The target is a YopX protein domain-containing protein from Mesorhizobium: MGERIIARHKARGDDGTIYDITEIQEFEEHRTVNGEWVRWDGFKRLELDGGGYLNWKGDDAFEIVSTGEIIRKIS

The starting antibody Fv, with heavy (HC) and light (LC) chains each numbered sequentially: VH: EVQLVESGGGLVQPKGSLKLSCAASGFTFSSYLMNWVRQAPGKGLEWVARILTKSNNYVTYYADSVKDRFTISRDDSQSMLYLQMNNLKTEDTAMYYCVRINGDYWGQGTSVTVSS VL: DIQMTQSPASLSASVGETVTITCRASGNIGHYLAWFQQKQGKSPQLLVYNAVILADGVPSRFSGSGSGTQYSLKINSLQPEDFGSYYCQHYYRFSLTFGGGTKLEIK

In silico complex, binder last:
């Protein structure tokens, strides 16, 4: 199982805190019995750069999984 | 919007054959690995087969229960996924679902009944 | 392959109640775990992935938890539309493996 960064976002909480967010693509790779490498993408996820997961809340907001706080995308 | 529409199910006798189709739309089909998952009446979900993309040489994987009898294939130019089912058994009776990647989208299913 | 043991197999609850469904893996699958909802007569739909992340459009009354080998799906304040079957699934490695399912019925 592997991961790659595909985007970065910023969001602002109600108290003005700025959050840095990394969008990650999960992928699987392995060698087949014929010796060929295969790789395929799985789910995407959002993480706070300080740790923790986010839920998408439409196009312009995120929800911090651990706290339930809604933060607004600014970039 | 992502849509997956299965067809080709029906009633078939044991040792018979049937080919299922799944028409995909609303996304770049050729960029996604695809699966078949089945559900026997009143039972849980069972993964059947997977096919990778062209960049991975269309490599396939099968559940042990269907290996050597079922063949998954795809036609990227037509955005179609297929399941050729040969030497059918009564335990293959199920609703068959077309499923993208790890299950982010599912079709509505097509029913296969294998009975004398 | 890693097996998934899901419990309970069935559960009766009333609208407004909170329920928890559990899933145990026979080996460490980290956070490569998903939950699916299947309403009567419909196809399954993704609810949760990475053990804790809600799929797009899923209400916040659903929450997933767990890591390693033990996982739970919690549904707060049940609504009429939440009744149906629930399945856990690991996507660790190149195949999909489902739990046996939990049928959630209205009391």
């Amino acid at each position: 199982m592997g991961e790659r960064i595909i985007a970065r976002h910023k969001a602002r909480g109600d108290d003005g805190t700025i959050y840095d967010i990394t969008e990650i693509q999960e992928f699987e790779e392995h060698r087949t019995v014929n010796g060929e490498w295969v790789r395929w993408d799985g789910f995407k996820r959002l993480e706070l750069d300080g740790g923790g997961y986010l839920n998408w809340k439409g196009d312009d907001a995120f929800e911090i999984v651990s706290t339930g706080e809604i933060i607004r995308k600014i970039s | 919007e992502v849509q997956l529409v299965e067809s080709g199910g029906g009633l078939v006798q044991p040792k018979g054959s049937l080919k299922l189709s799944c028409a995909a739309s609303g996304f770049t089909f050729s960029s996604y690995l695809m699966n078949w998952v089945r559900q026997a009446p009143g039972k849980g979900l069972e993964w059947v087969a997977r096919i990778l993309t062209k960049s991975n040489n269309y490599v396939t994987y099968y559940a042990d229960s269907v290996k050597d009898r079922f063949t998954i294939s795809r036609d990227d130019s037509q955005s179609m996924l297929y399941l050729q089912m040969n030497n059918l058994k009564t335990e293959d009776t199920a609703m068959y679902y077309c499923v993208r990647i790890n299950g982010d989208y599912w079709g509505q299913g097509t029913s296969v009944t294998v009975s004398s | 392959d890693i097996q998934m043991t899901q419990s309970p197999a069935s559960l009766s609850a009333s609208v407004g109640e909170t329920v928890t469904i559990t899933c145990r893996a026979s080996g460490n699958i980290g956070h490569y775990l998903a939950w699916f909802q299947q309403k009567q007569g419909k196809s399954p739909q993704l609810l949760v992935y990475n053990a804790v992340i809600l799929a797009d459009g899923v209400p916040s009354r659903f929450s997933g938890s767990g890591s390693g080998t033990q996982y739970s799906l919690k549904i707060n304040s049940l609504q009429p539309e939440d009744f149906g079957s629930y399945y856990c699934q690991h996507y660790y490695r190149f195949s999909l493996t489902f739990g046996g399912g939990t049928k959630l019925e209205i009391k």

All structures and outcomes here are computed predictions, and none has been measured experimentally.

The first mutant combines HC L52Y with LC Y32V/Y49K/N50H. HC L52 rests on target V38 and W40, and LC Y32 on target M1 and E26. LC Y49 contacts target F43 and the K44 backbone, while LC N50 hydrogen-bonds to target E26. Predicted binding is much weaker than for the starting baseline. No reliable pose emerges, perhaps partly because two aromatic contacts are removed.

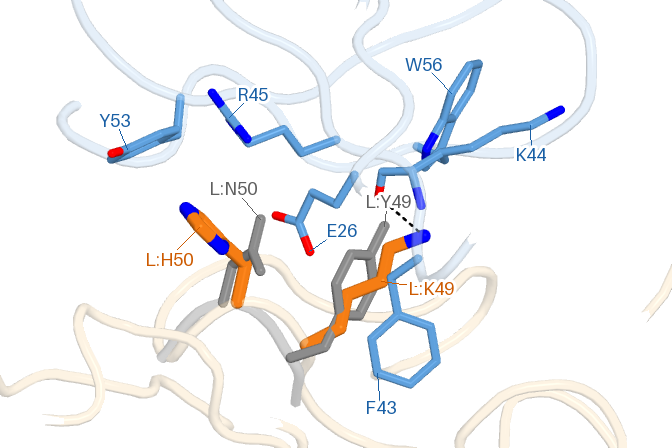
LC N50H/Y49K near target E26, F43 and K44, with old side chains gray, new ones orange and target residues blue. In every panel, a dashed line is a polar contact in that particular model; the description keeps to bonds found in a majority of the models.

HC N56L/N57S with LC L54M changes residues that hydrogen-bond to the target's R39 backbone, E36 and N55, respectively. This mutant underperforms in silico. Its placement is uncertain, but leucine's side chain cannot hydrogen-bond, and serine may be too short to reach.

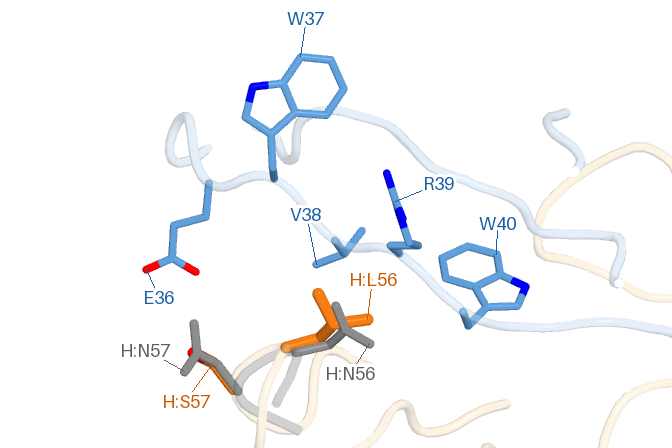
HC N56L/N57S laid onto the baseline pose, near target E36, V38 and R39.

In HC D104M with LC I53L, the original aspartate grazes target F43 and the isoleucine lies against target R45 and Y53. The pair is predicted to be strongly deleterious. Lost charge or altered branching could matter, though no dependable structure shows which.

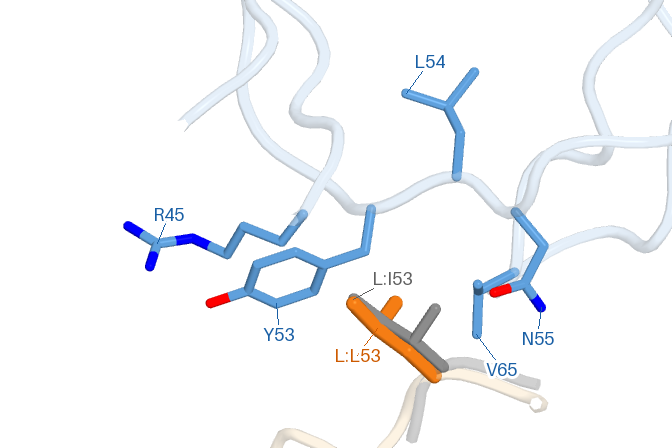
LC I53L beside target R45 and Y53.

LC Y91T/F94D replaces one ring touching target F43 and another touching target H30 and W40. It is expected to reduce affinity. The pose is unresolved, and small polar residues plausibly cover these aromatics poorly.

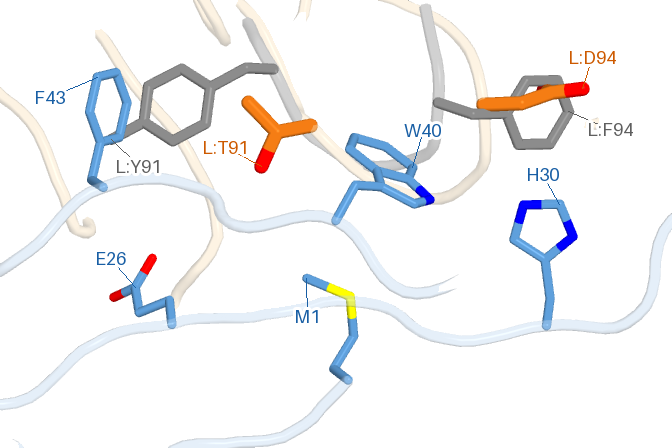
LC Y91T/F94D near target H30, W40 and F43.

Next comes HC L52H with LC N50F/L54F/R93E. HC L52 covers target V38 and W40, LC N50 and L54 bond to target E26 and N55, and LC R93 skims target M1 and E28. The combination is predicted to be very damaging. No clear pose forms, and placing polar histidine against a hydrophobic patch is one possible cause.

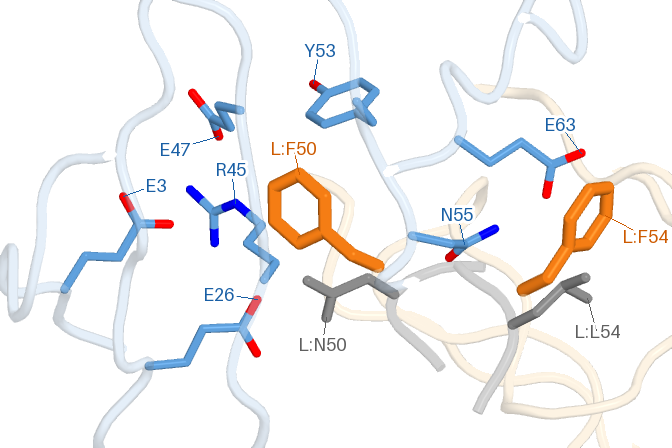
LC N50F/L54F near target E26, Y53 and N55.

HC I101N with LC D56L/Y91H alters an isoleucine on target G42, an aspartate with no steady partner and a tyrosine on target F43. Predicted binding is stronger, making this the baseline. LC L56 now reaches target W56 and K57, LC H91 meets target M1, and HC N101 brushes target D41. The LC R93 backbone gains a bond to target E28, although HC Y61 and LC F94 leave target W40. Leucine's new nonpolar contact may drive the gain, but it is not tested alone.

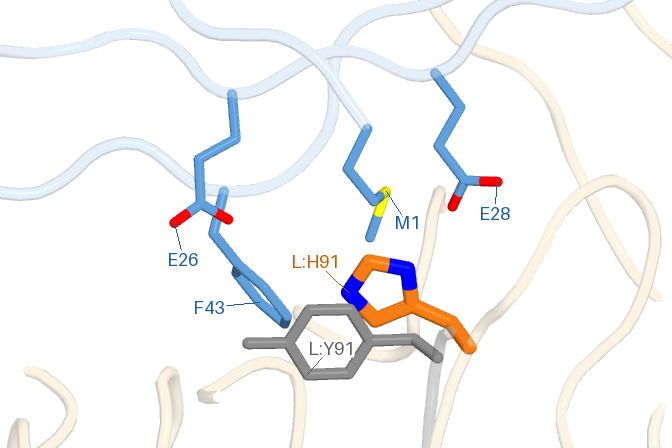
LC Y91H near target M1 and F43.

HC L52I/D104E with LC L54M revisits the heavy-chain leucine on target V38 and W40, the aspartate near target F43 and the light-chain leucine on target N55. The mutant underperforms the new baseline in silico. HC E104 packs against target F43, and LC M54 keeps leucine's contacts. However, HC I52 loses target V38 and LC S60 loses its bond to target E63, which may account for the decline.

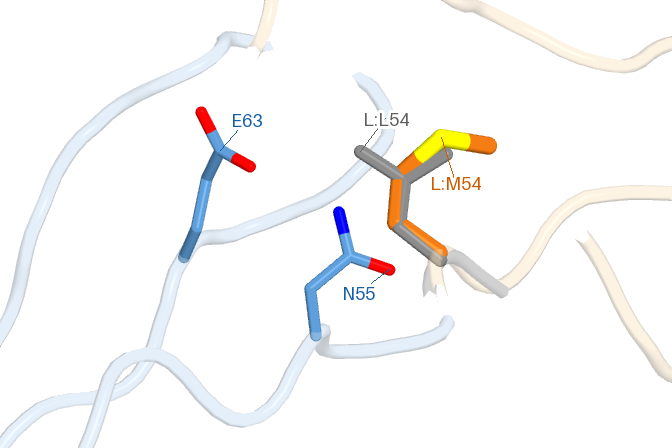
LC L54M beside target N55 and E63.

HC N56I with LC L56M/R93L replaces the asparagine contacting target V38 and R39, the leucine on target W56 and K57, and the arginine whose backbone bonds to target E28. These substitutions are expected to reduce affinity sharply. The geometry is uncertain, but losing asparagine's hydrogen bond may contribute.

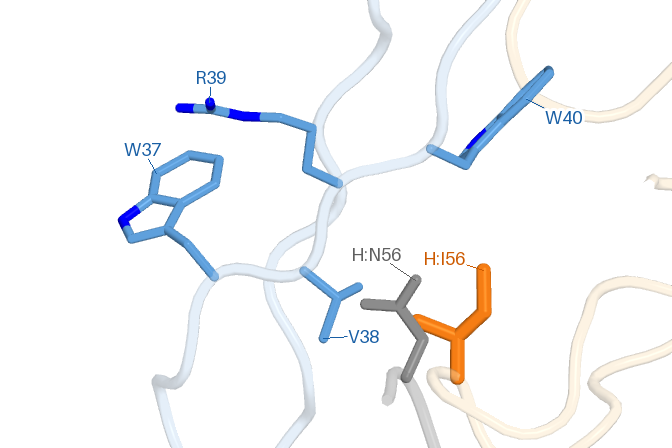
HC N56I near target V38 and R39.

In LC H31R/N50G, the outgoing histidine lightly touches target Y53 and the asparagine bonds to target E26. The pair is predicted to be beneficial and is carried forward. LC R31 lies along target R45 and Y53 and hydrogen-bonds to the latter, LC G50 has no steady contact, and HC N101 gains a bond to the target D41 backbone. These additions apparently outweigh the lost bond and the closeness of two positive arginines.

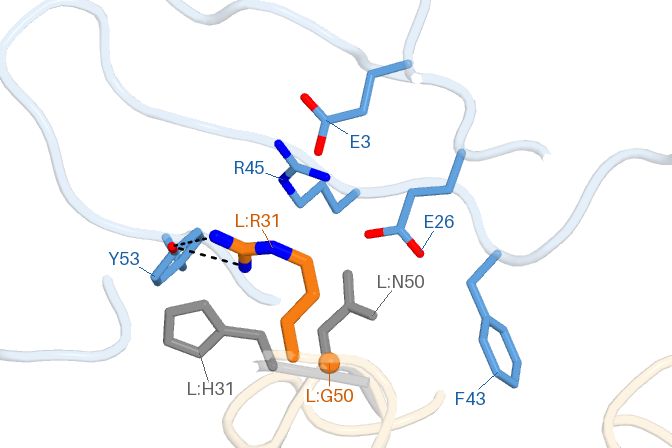
LC H31R/N50G near target E26, R45 and Y53.

HC L33T with LC G50Y/Y92I/R93F follows. HC L33 sits on target W40, LC G50 has no partner, and LC Y92 and R93 only skim the target around M1, E28 and W40. This mutant outperforms in silico and becomes the baseline. LC Y50 packs against target R45 and Y53, HC T33 retains target W40, and LC I92 and F93 stay peripheral. LC Y32 gains a bond to target E3, LC Y49 reaches target R45 and HC V59 meets target V38, while bonds to target K44 and E63 disappear. A tyrosine ring suits flat arginine and aromatic surfaces, so filling the space at LC 50 plausibly helps.

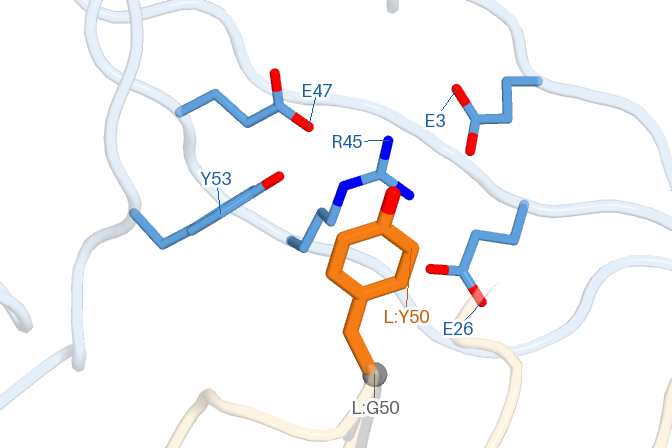
LC G50Y beside target R45 and Y53.

LC Y50N/L56D restores two starting residues, removing the tyrosine on target R45 and Y53 and the leucine on target W56 and K57. Predicted binding is far weaker. No trustworthy pose remains, suggesting that at least one of these packing contacts is important.

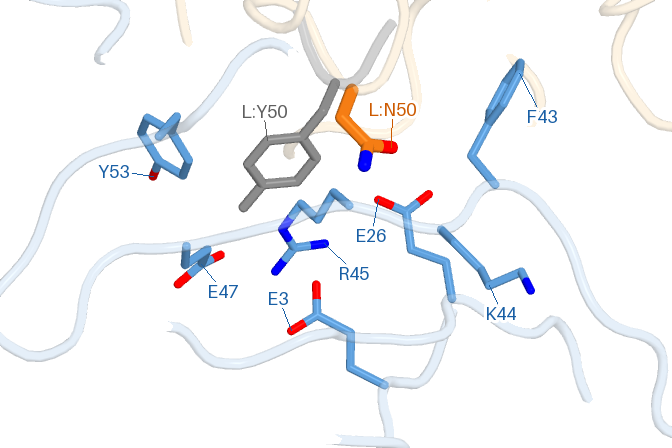
LC Y50N laid onto the baseline pose, near target E26, R45 and Y53.

LC Y32R/L56D/I92Y changes that same leucine, the tyrosine contacting target M1, E3 and E26, and an isoleucine grazing target M1 and E28. The set is predicted to be highly deleterious. LC R32 touches target M1 and forms a salt bridge with target E28, but LC D56 scarcely reaches target W56 and LC Y92 has no stable partner. LC Y49 and F94 also lose target R45 and W40, respectively. The salt bridge seems unable to repay the lost packing.

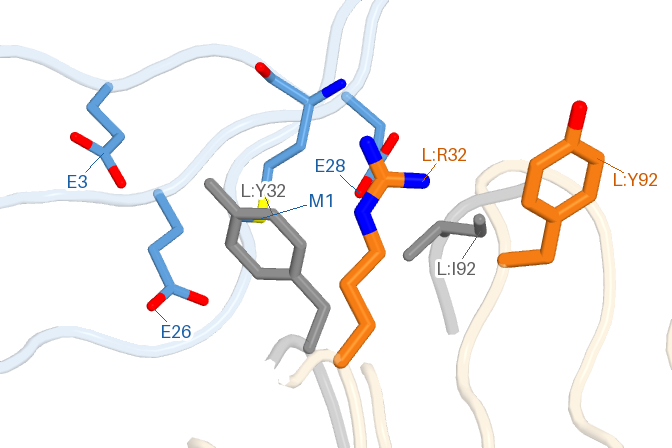
LC Y32R/I92Y near target M1, E3, E26 and E28.

HC N101Y with LC Y32P/Y50L/L56P replaces an asparagine lightly touching target D41 and G42, plus the light-chain residues on the target's M1, R45 and W56 patches. It underperforms severely in silico. Its placement is unclear, though the prolines may distort their loops as well as remove contacts.

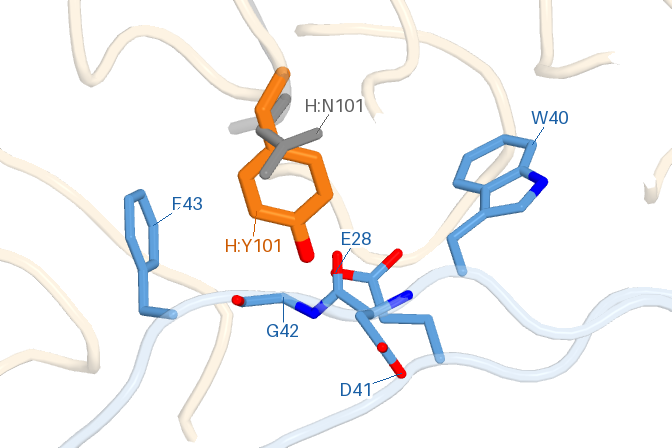
HC N101Y near target W40, D41 and G42.

In HC N102D with LC Y49N/L54V, the original asparagine touches target F43, the tyrosine target F43 and R45, and the leucine target N55. The mutant is expected to reduce affinity greatly. With no settled pose, one can only infer that added charge and a missing ring may suit the hydrophobic target F43 poorly.

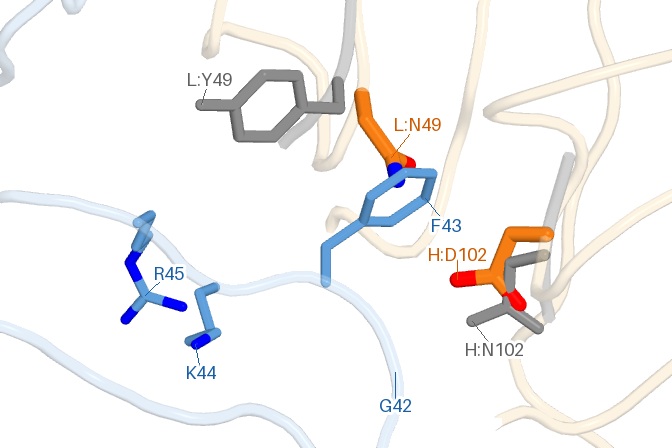
HC N102D and LC Y49N laid onto the baseline pose, around target F43 and R45.

LC H91Y/I92Y returns two tyrosines, replacing a histidine now on target F43 and an isoleucine skimming target M1 and E28. Predicted binding is weaker. Both rings contact target M1, LC Y91 also covers target F43, and the bonds to target K44 and E63 return, while LC Y49 loses target R45. These contacts do not readily explain the result.

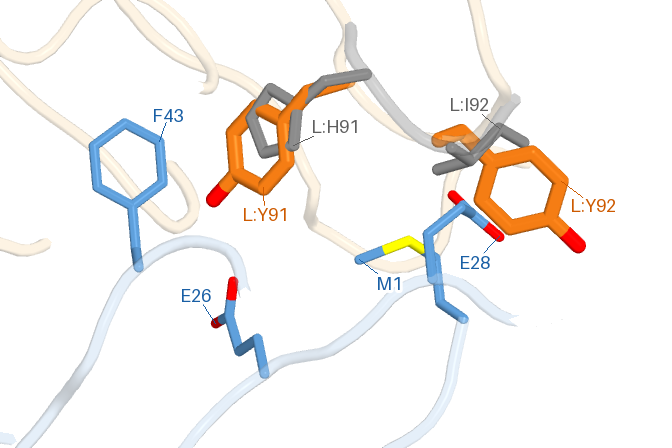
LC H91Y/I92Y near target M1, E28 and F43.

HC N101W/N102A with LC Y50E alters the asparagine near target D41 and G42, its neighbor on target F43, and the tyrosine on target R45 and Y53. The change is predicted to be severely damaging. The antibody adopts a different pose, with HC W101 spread across target residues including E26, W40 and F43. HC A102 and LC E50 meet target W40, and the glutamate bonds to the target D41 backbone, close to that residue's negative charge. Repulsion and loss of the earlier arrangement may outweigh tryptophan's broad contact.

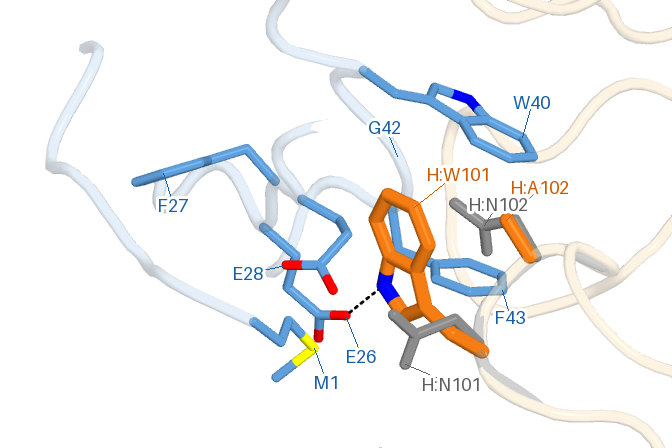
HC N101W/N102A near target E26, W40 and F43, with the old binder laid onto the new pose.

The best design carries HC L33T/I101N and LC H31R/N50Y/D56L/Y91H/Y92I/R93F. Its interface is confidently modelled, and its predicted binding is much stronger than at the start: VH: EVQLVESGGGLVQPKGSLKLSCAASGFTFSSYTMNWVRQAPGKGLEWVARILTKSNNYVTYYADSVKDRFTISRDDSQSMLYLQMNNLKTEDTAMYYCVRNNGDYWGQGTSVTVSS VL: DIQMTQSPASLSASVGETVTITCRASGNIGRYLAWFQQKQGKSPQLLVYYAVILALGVPSRFSGSGSGTQYSLKINSLQPEDFGSYYCQHHIFFSLTFGGGTKLEIK

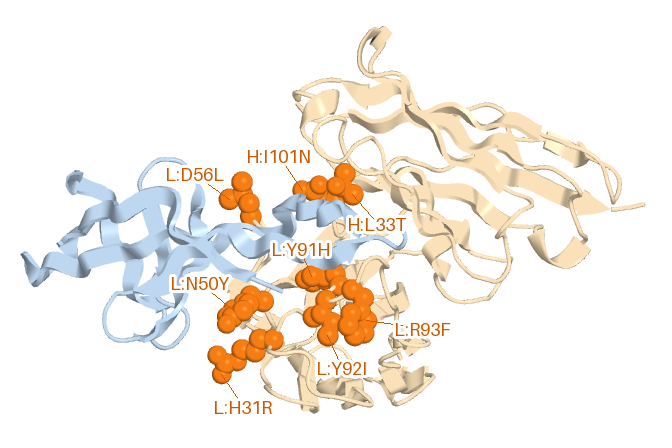
The final complex, with the target pale blue, the binder pale orange and side chains that differ from the start as orange spheres.

The predictions favor a binder that covers this target's exposed aromatics and the long side chains beside them. On the light chain, that means tyrosines at LC 49 and 50 and isoleucine at LC 53 over target F43, R45 and Y53, plus leucine at LC 56 against target W56 and K57. LC H91 and neutral HC N102 also flank target F43, while HC T33, HC L52 and LC F94 cover target W40. Hydrogen-bonding residues complete the site: LC R31 and Y32 for target Y53 and E3, and HC N56, N57 and Y61 for target R39, E36 and H30.

Because the substitutions come in groups, each individual preference is an inference. The predictions disfavor combinations that put acidic residues at LC 50, 56 or 94 or HC 102, introduce prolines at contact positions, strip the rings from LC 32 or 49, or make HC 56 hydrophobic. Even conservative swaps at HC 52, LC 53 and LC 54 appear only in mutants with weaker predicted binding, and new contacts seem most useful when they preserve the overall pose.